# Side-chain edits to an antibody Fv directed at barstar

A helical tryptophan was the most distinctive residue of the site modelled on barstar, the barnase inhibitor. Computation supplied all the structures and binding outcomes described here; none came from experiment.

Target sequence: MGIELELHSGRPRKGPSRTTLLRGSYAHGDALARALSALDRHGPGKLGWVDPYGDTMFNEQEAEVARQEVAVLVRNCSDEGQRAALLDLGVLLEACAATPGSYLWFMGD

Starting Fv: VH: QITLKESGPTLVKPTQTLTLTCTVSGFSVAKQRVNWIRQPPGKALEWLGVINWRGMYAYNAAFMSRLTITKDNSKNQVVLTMNNMDPVDTATYYCARLINRGSGNRLDYWGQGTLVTVSS VL: DIQMTQSPSSLSASVGDRVTITCKASQDIDDDLAWYQQKPGKAPKLLIYEASSRYTGVPDRFSGSGYGTDFTFTISSLQPEDIATYFCQQSKELSYTFGQGTKLEIK

Structure prediction before any mutation:
């Protein structure tokens, strides 16, 4: 159980789509969900809106904001599994922010 | 079995503070987003704000200076507070669940609404 | 804020007629658009989300289409119980905004 990630070249309608899918990340889902569940409600503004119980999409502008938030979280994270999940998320956010028209899909439970 | 119900005063004097409570059954406010929306008589719906699973919120800029949304997870309630009421704030106030499955945000369950009249 | 403009503001039609309502967004909202039905004195009910997806339990006669800024809602064969106000809502960005509504009456 966790939050899975997919980078898409355009907005997907539902679930993973082979026509728009650029990159998936499925190995960190549980650790990512734990890392984000620990956020203070006064913490990062964008990452606090990732829905652990449904779907969330960030466009390239939102991904840039979230990328900056992740960088802070990685610096302060002591759990090795969670840090690896945050680093993976950071890579995908950077790719999304650099790719006009792209979306990073967060797939919660 | 999902229900939302708005409760609170139906008559408020100008300058007073309105407090409305949305009592939720059938889902947990600790896991879902709840919105407040109002409808002045005969007019369009106006979105007021939302509170999410961890207590973060977003407000309509037109109201943010006098609007507060809070929640109590143990009571499964979401509370709207709106300061400095004016007759133009007369409206039916609704709470509604916001959900996203399959990439689309939508307001799938609404309370019955409560009419709040602001009169001098 | 993204402004949502509906046409027409009111509409009178006969049972069995095809009814079409349009909604125009002031900027590109992809397909992040929902349609609601509100009967007099009642709370809104969700009919269509993501521009074209029918919500659970909604009859087949209700449909929606569109992408970007121009959206259409259709009732393929009007029934007496469809008397209501219909409105669109964009869900692309906060603050969410609603169309002004289209009041539908039976002739």
């Amino acid at each position: 159980m966790g939050i899975e990630l997919e980078l898409h070249s355009g907005r997907p309608r539902k679930g993973p789509s082979r026509t728009t899918l650029l990159r998936g990340s499925y190995a960190h889902g549980d650790a990512l969900a734990r890392a984000l569940s620990a956020l203070d409600r006064h913490g990062p503004g964008k990452l606090g809106w990732v829905d652990p119980y449904g779907d969330t999409m960030f466009n390239e502008q939102e991904a840039e904001v979230a990328r900056q938030e992740v960088a802070v979280l990685v610096r302060n994270c002591s759990d090795e599994g969670q840090r690896a999940a945050l680093l993976d998320l950071g890579v995908l956010l950077e790719a999304c922010a650099a790719t006009p028209g792209s979306y990073l899909w967060f797939m919660g439970d | 079995q999902i229900t939302l119900k708005e409760s609170g005063p139906t008559l408020v004097k100008p300058t007073q503070t309105l407090t409305l409570t949305c009592t939720v059954s059938g889902f947990s406010v600790a896991k879902q987003r709840v919105n407040w929306i109002r409808q002045p008589p005969g007019k369009a719906l106006e979105w007021l704000g939302v509170i999410n699973w961890r207590g973060m919120y977003a407000y309509n800029a037109a109201f943010m200076s006098r609007l507060t949304i809070t929640k109590d997870n143990s009571k499964n309630q979401v509370v709207l507070t709106m300061n400095n009421m004016d007759p133009v704030d007369t409206a039916t106030y609704y709470c509604a669940r916001l959900i996203n499955r399959g990439s689309g945000n939508r307001l799938d369950y609404w309370g019955q609404g409560t009419l709040v009249t602001v009169s001098s | 804020d993204i402004q949502m403009t509906q046409s027409p503001s009111s509409l009178s039609a006969s049972v069995g007629d095809r009814v079409t309502i349009t909604c125009k967004a002031s900027q590109d909202i992809d397909d992040d658009l929902a349609w609601y039905q509100q009967k007099p004195g009642k709370a809104p009910k969700l009919l269509i989300y993501e521009a074209s997806s029918r919500y659970t339990g909604v009859p087949d006669r209700f449909s929606g289409s569109g992408y970007g800024t121009d959206f259409t809602f259709t009732i393929s064969s009007l029934q007496p119980e469809d008397i209501a106000t219909y409105f669109c809502q964009q869900s692309k960005e906060l603050s969410y905004t609603f169309g002004q509504g289209t009041k539908l009456e039976i002739k």

Numbering is sequential along each chain and follows no antibody scheme. Fv residues are labelled heavy or light, and all others belong to the target.

In the starting model, heavy CDR-H2 gathered around that tryptophan, W49, and hydrogen-bonded to the backbone beside it. CDR-H3 met the target at Y53 and D55, while aspartates in light CDR-L1 faced R11 and R13 in a basic loop. Each mutant was built on and compared with the best design so far, called the baseline.

## Heavy R101M/light D32W

Heavy R101 had hydrogen-bonded to the backbone of target Y53, and light D32 had formed a salt bridge with R11. With both replaced, computed binding fell sharply. The mutant could not be placed reliably on the target, so its contacts were unknown. Neither new side chain could reproduce the old polar interaction, but the separate costs were not resolved.

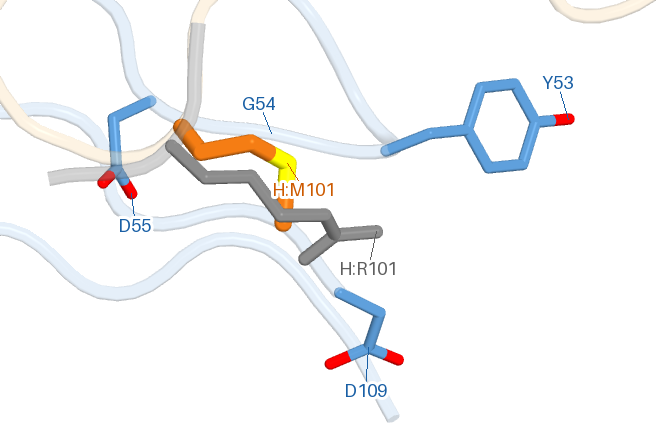
Heavy R101M, laid onto the earlier design's pose, is shown near target Y53, G54, D55 and D109, with the old side chain gray, the new one orange and the target residues blue. Here and below, any dashes link polar atoms that lie close in one sampled model; the text goes by what most predictions agree on, which may be fewer bonds.

## Heavy N100R

Heavy N100 had rested against target D55, bonding to that strand residue's backbone through both its own backbone and its amide. The arginine mutant was predicted to bind far worse. No dependable pose emerged, although a long cationic side chain was plausibly a poor fit for such a close approach to the strand.

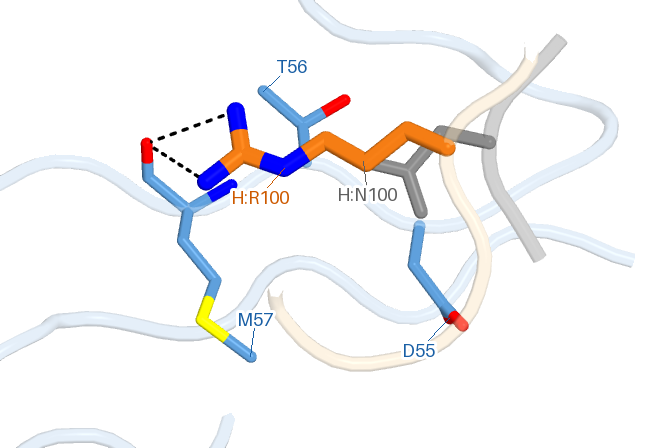
Heavy N100R is shown with target D55, T56 and M57.

## Light S52D

Light S52, in CDR-L2, had made no consistent contact with the target. Predicted affinity was higher with aspartate, and this mutant became the baseline. The new carboxylate formed a salt bridge with K14, suggesting that it put a previously idle position to work against the basic loop.

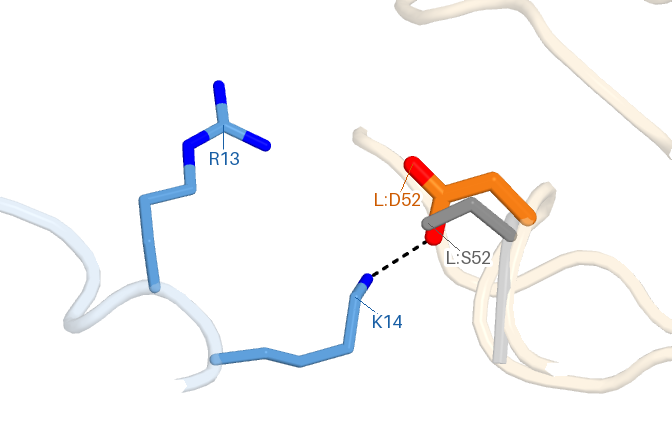
Light S52D is shown beside target R13 and K14.

## Light D31W

In the new baseline, light D31 had formed salt bridges with target R11, R13 and K14. Computed binding went up with tryptophan, and the edit was carried forward. The indole lay against R11, P12 and R13, a backbone hydrogen bond from light E50 moved from K14 to R13, and heavy R54 gained contact with L39. A broad ring can cover proline and the aliphatic parts of arginines, which may have been worth more than solvent-exposed charge pairs.

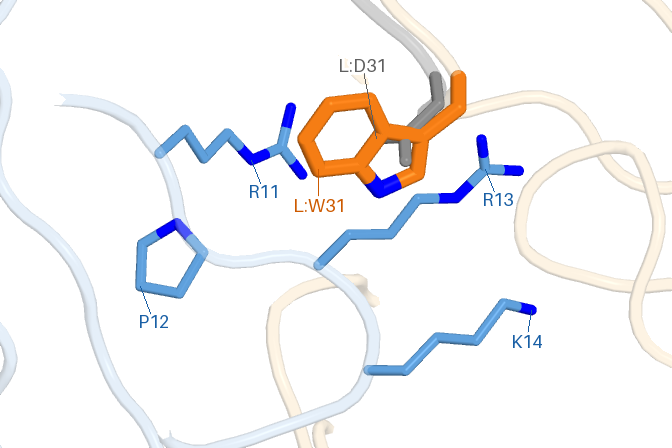
Light D31W is shown with target R11, P12, R13 and K14.

## Heavy Q32R/A58K

Heavy Q32 had lacked a steady partner, and heavy A58 had only grazed target W49. The double mutant was predicted to bind better and became the baseline. Heavy K58 lay against W49, while heavy R32 brushed Y53. Heavy M56 gained contact with G43 and heavy S103 with W105, although heavy W53 and heavy N100 lost side-chain hydrogen bonds to the target backbone. Lysine's methylenes may have covered the indole better than alanine could, but neither edit was tested alone.

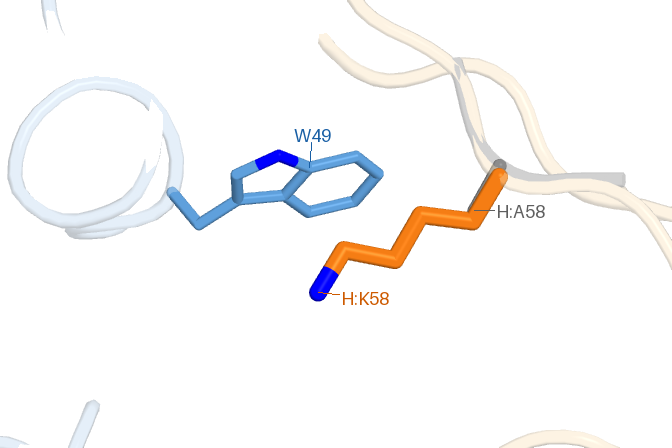
Heavy A58K is shown next to target W49.

## Heavy A30T

Heavy A30, in CDR-H1, had made only glancing contact with target Y53. Threonine left predicted affinity essentially unchanged, and the baseline was kept. Its contact with Y53 was equally marginal, though heavy R33 now met W49. The position probably lay too near the rim for a small addition to matter.

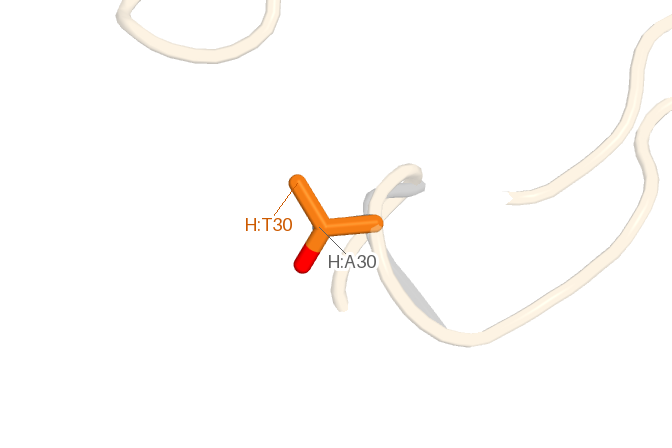
Heavy A30T is shown with no target residue close enough to be drawn.

## Light W31E

Light W31 had covered target R11, P12 and R13. Replacing it with glutamate was expected to hurt binding, so tryptophan stayed. Light E31 formed a salt bridge with R11, and heavy S103 lost its hydrogen bond to the P12 backbone. Gains elsewhere, including a salt bridge from heavy R33 to D51, apparently did not repay the loss of aromatic surface.

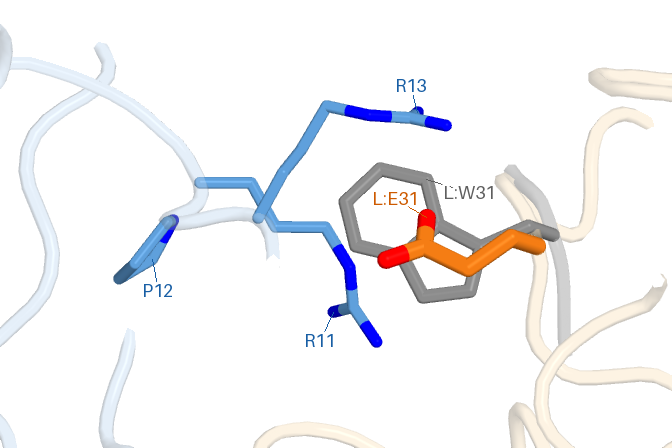
Light W31E is shown with target R11, P12 and R13.

## Light D52E

Light D52 had been paired with target K14. Computed binding held about level with the longer acid, which was not adopted. Light E52 formed salt bridges with both R13 and K14 and leaned on R13, while heavy S103 lost its bond to P12. A negative charge within reach of K14 seemed to matter more than side-chain length.

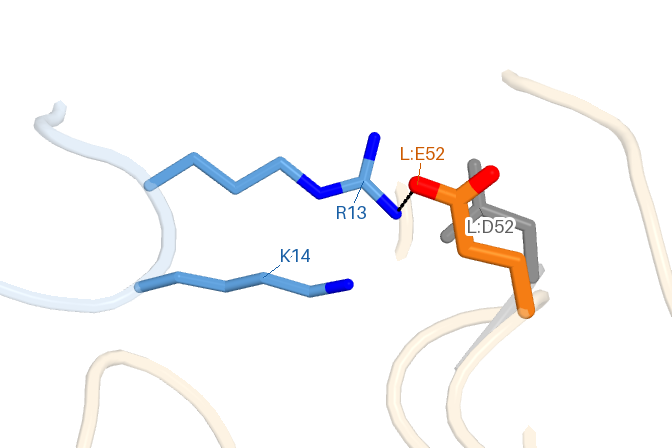
Light D52E is shown beside target R13 and K14.

## Heavy N100D

Heavy N100 had sat against target D55, joined to it backbone to backbone. Predicted affinity was lower with aspartate, and the edit was dropped. The backbone bond survived but the packing did not, and heavy S103 lost contact with W105. Because the two side chains are nearly the same size, a likely cause was the negative charge placed beside the acidic D55.

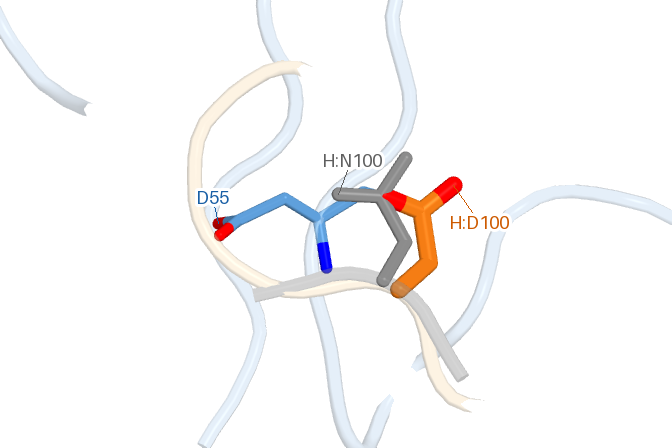
Heavy N100D is shown next to target D55.

## Heavy M56H/G102W

Heavy M56 had touched target R41, G43, G48 and W49, and the backbone of heavy G102 had hydrogen-bonded to D55. This mutant was predicted to bind far worse than the baseline. Histidine retained only G48 and W49. Tryptophan kept the D55 bond and spread across G15, P16, D55, W105 and M107, but heavy N100 lost its packing with D55 and heavy S103 its bond to R11. The bulky ring may have displaced its CDR-H3 neighbours, though the loss of methionine could also have been responsible.

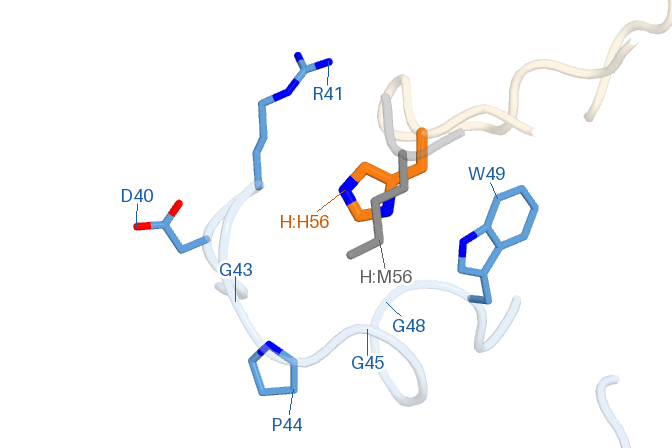
Heavy M56H is shown among target residues including R41, G43, G48 and W49.

## Light W31E/E50D

Light W31 had lain along target R11 to R13, and light E50 had formed a salt bridge with K14. Computed binding went down, and neither edit was kept. Light E31 paired with R11 and R13, while light D50 touched K14 and bonded to it through its own backbone, without the salt bridge. Heavy S103 lost its bonds to R11 and P12. Light W31E had already been unfavorable alone, so the effect of the shorter acid remained unclear.

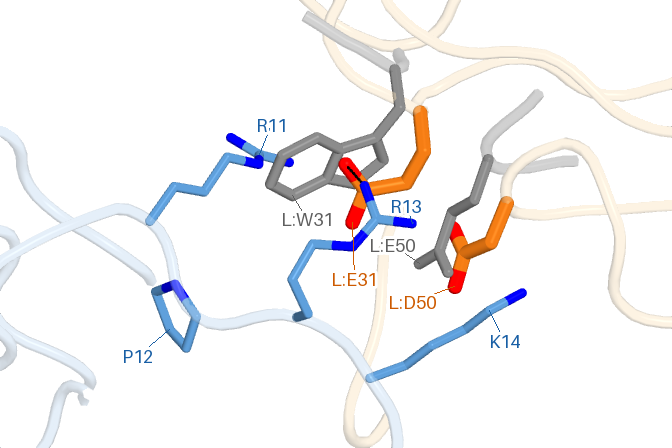
Light W31E/E50D is shown with target R11, P12, R13 and K14.

## Heavy R101K

Heavy R101 had donated hydrogen bonds to the backbones of target Y53 and D109. The lysine mutant was predicted to bind about as well, and arginine was retained. Lysine lost those bonds and only skimmed D55. The contacts did not explain this tolerance, although the conserved positive charge may have sufficed near an acidic patch.

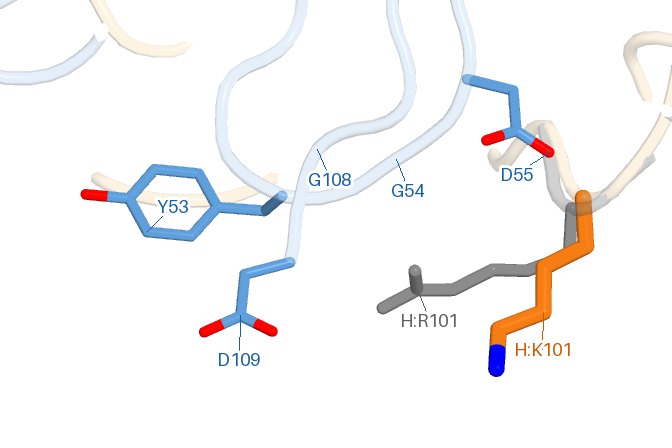
Heavy R101K is shown with target Y53, G54, D55, G108 and D109.

## Heavy K31I/N100R

Heavy K31 had rested on target Y53, and heavy N100 had packed and paired backbones with D55. Predicted affinity was much lower after these edits, leaving the baseline in place. Isoleucine still met Y53. Arginine preserved the D55 contacts but brought its charge close to R11, and heavy S103 lost its bond to P12. Repulsion was a plausible cause, consistent with the earlier result for heavy N100R alone, though a cost from isoleucine could not be excluded.

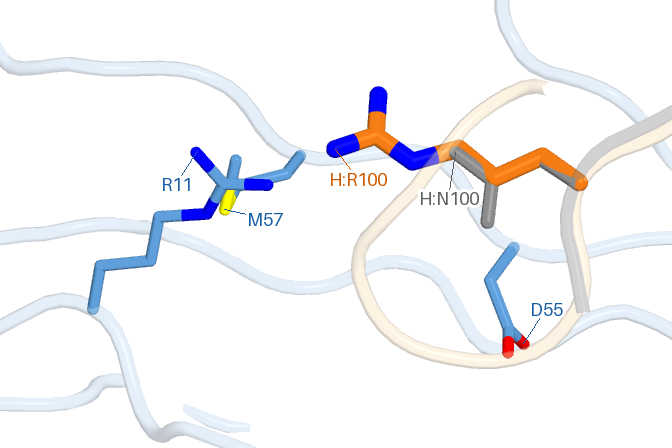
Heavy N100R is shown with target R11, D55 and M57.

## Heavy G102S

Heavy G102 had used its backbone to hydrogen-bond to target D55. Serine was expected to hurt binding and was not carried forward. It touched D55 and W105, but the backbone bond disappeared, as did the packing of heavy N100 with D55 and the bond from heavy S103 to R11. Those neighbouring contacts had also vanished in the mutant with tryptophan here, suggesting that even a small side chain disturbed the seating of CDR-H3.

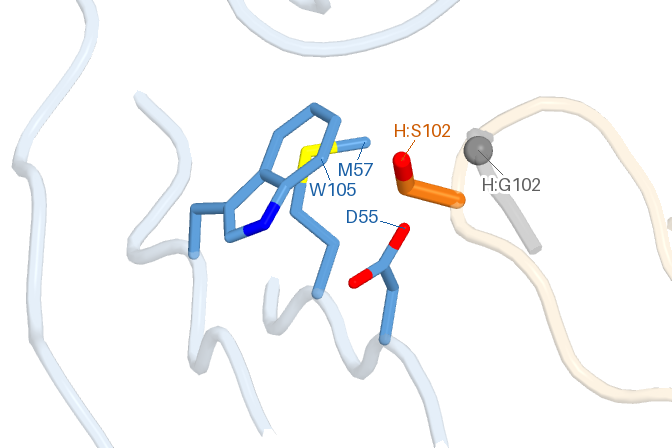
Heavy G102S is shown with target D55, M57 and W105, with the old binder laid onto the new pose.

## Heavy N52E/light D30N

Heavy N52 had hydrogen-bonded to the target G48 backbone while touching W49, and light D30 had formed a salt bridge with R11. Computed binding dropped steeply, and the baseline stood. Glutamate stayed against W49 but lost the G48 bond, and heavy V50 slipped off W49. Light N30 scarcely reached R11. One edit removed a hydrogen-bond donor and the other a complementary charge, so either or both could have caused the decline.

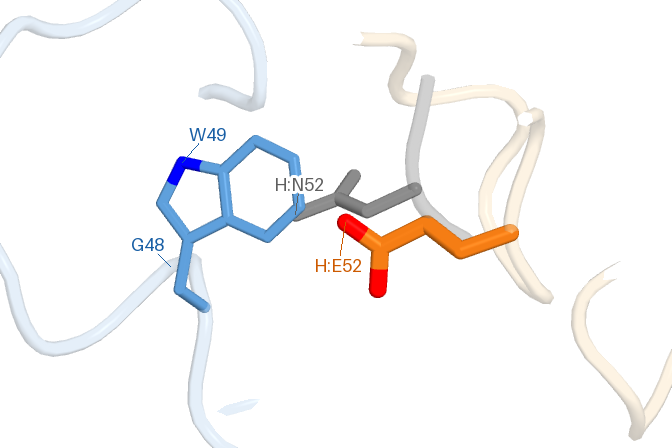
Heavy N52E is shown beside target G48 and W49.

## Light W31D

This edit restored the starting aspartate where light W31 had covered target R11, P12 and R13. The mutant was predicted to bind worse and was set aside. Light D31 paired with R11 and light Y67 came against R13, but heavy S103 lost its bond to P12. As with glutamate, charge pairing appeared to be a poor substitute for the indole's broad contact.

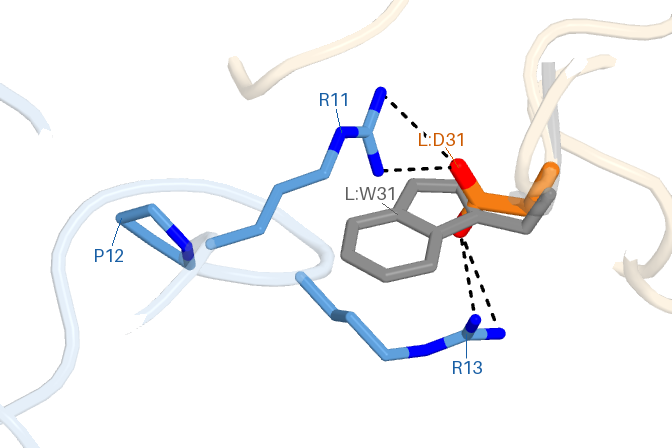
Light W31D is shown with target R11, P12 and R13.

## Heavy N100T/light W31E

Heavy N100 had engaged target D55, and light W31 had spanned R11 to R13. Together the edits gave lower predicted affinity, and both were discarded. Threonine kept the backbone bond and packing at D55, whereas glutamate made only faint contact with R11 to K14. Loss of the indole could have accounted for the result, so threonine's own effect was undetermined.

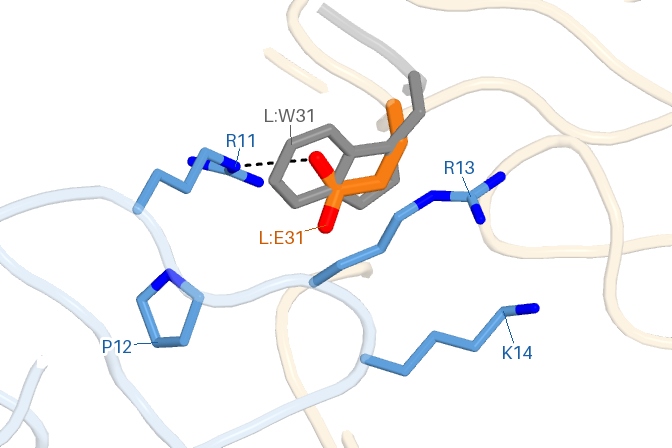
Light W31E is shown alongside target R11, P12, R13 and K14.

## Light S52D/D31W with heavy Q32R/A58K

The best design overall carried light S52D/D31W and heavy Q32R/A58K. It was predicted to bind far better than the starting Fv, and its interface was modelled with confidence.

Final Fv: VH: QITLKESGPTLVKPTQTLTLTCTVSGFSVAKRRVNWIRQPPGKALEWLGVINWRGMYKYNAAFMSRLTITKDNSKNQVVLTMNNMDPVDTATYYCARLINRGSGNRLDYWGQGTLVTVSS VL: DIQMTQSPSSLSASVGDRVTITCKASQDIDWDLAWYQQKPGKAPKLLIYEADSRYTGVPDRFSGSGYGTDFTFTISSLQPEDIATYFCQQSKELSYTFGQGTKLEIK

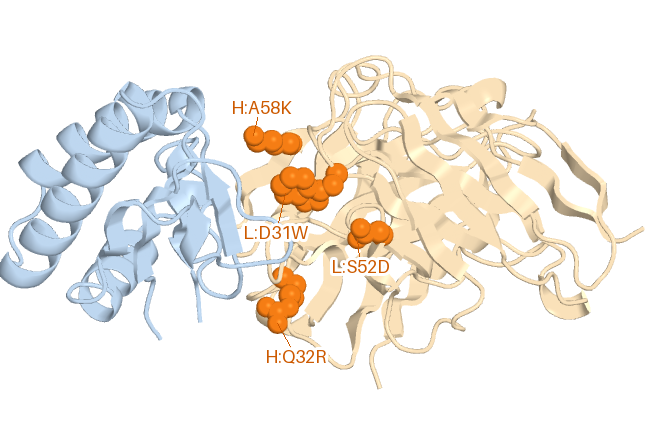
The whole final complex is shown with the target pale blue, the binder pale orange and the side chains that differ from the start as orange spheres.

Around target W49, the predictions favored close packing supported by hydrogen-bond donors. Heavy V50, heavy W53, heavy M56 and heavy K58 supplied hydrophobic, aromatic and long aliphatic surface, while heavy N52 and heavy R54 bonded to the nearby backbone. Support for these choices came from modelled contacts and paired edits, leaving individual contributions uncertain.

At target D55, they favored a compact CDR-H3 that bonded through its backbone, with neutral asparagine at heavy 100 and glycine at heavy 102. Heavy 101 accepted either arginine or lysine. Along the basic loop, they favored a mixed surface: tryptophan at light 31, acids at light 30 and 32 facing R11, and acids at light 50 and 52 facing K14. Of these acidic positions, only light 52 was varied alone, and either aspartate or glutamate served there.

The predictions argued against a charge of either sign at heavy 100, a side chain at heavy 102 and an acid in place of the tryptophan at light 31. Paired edits that removed both a donor to the target backbone and an acidic partner of R11 were also strongly disfavored.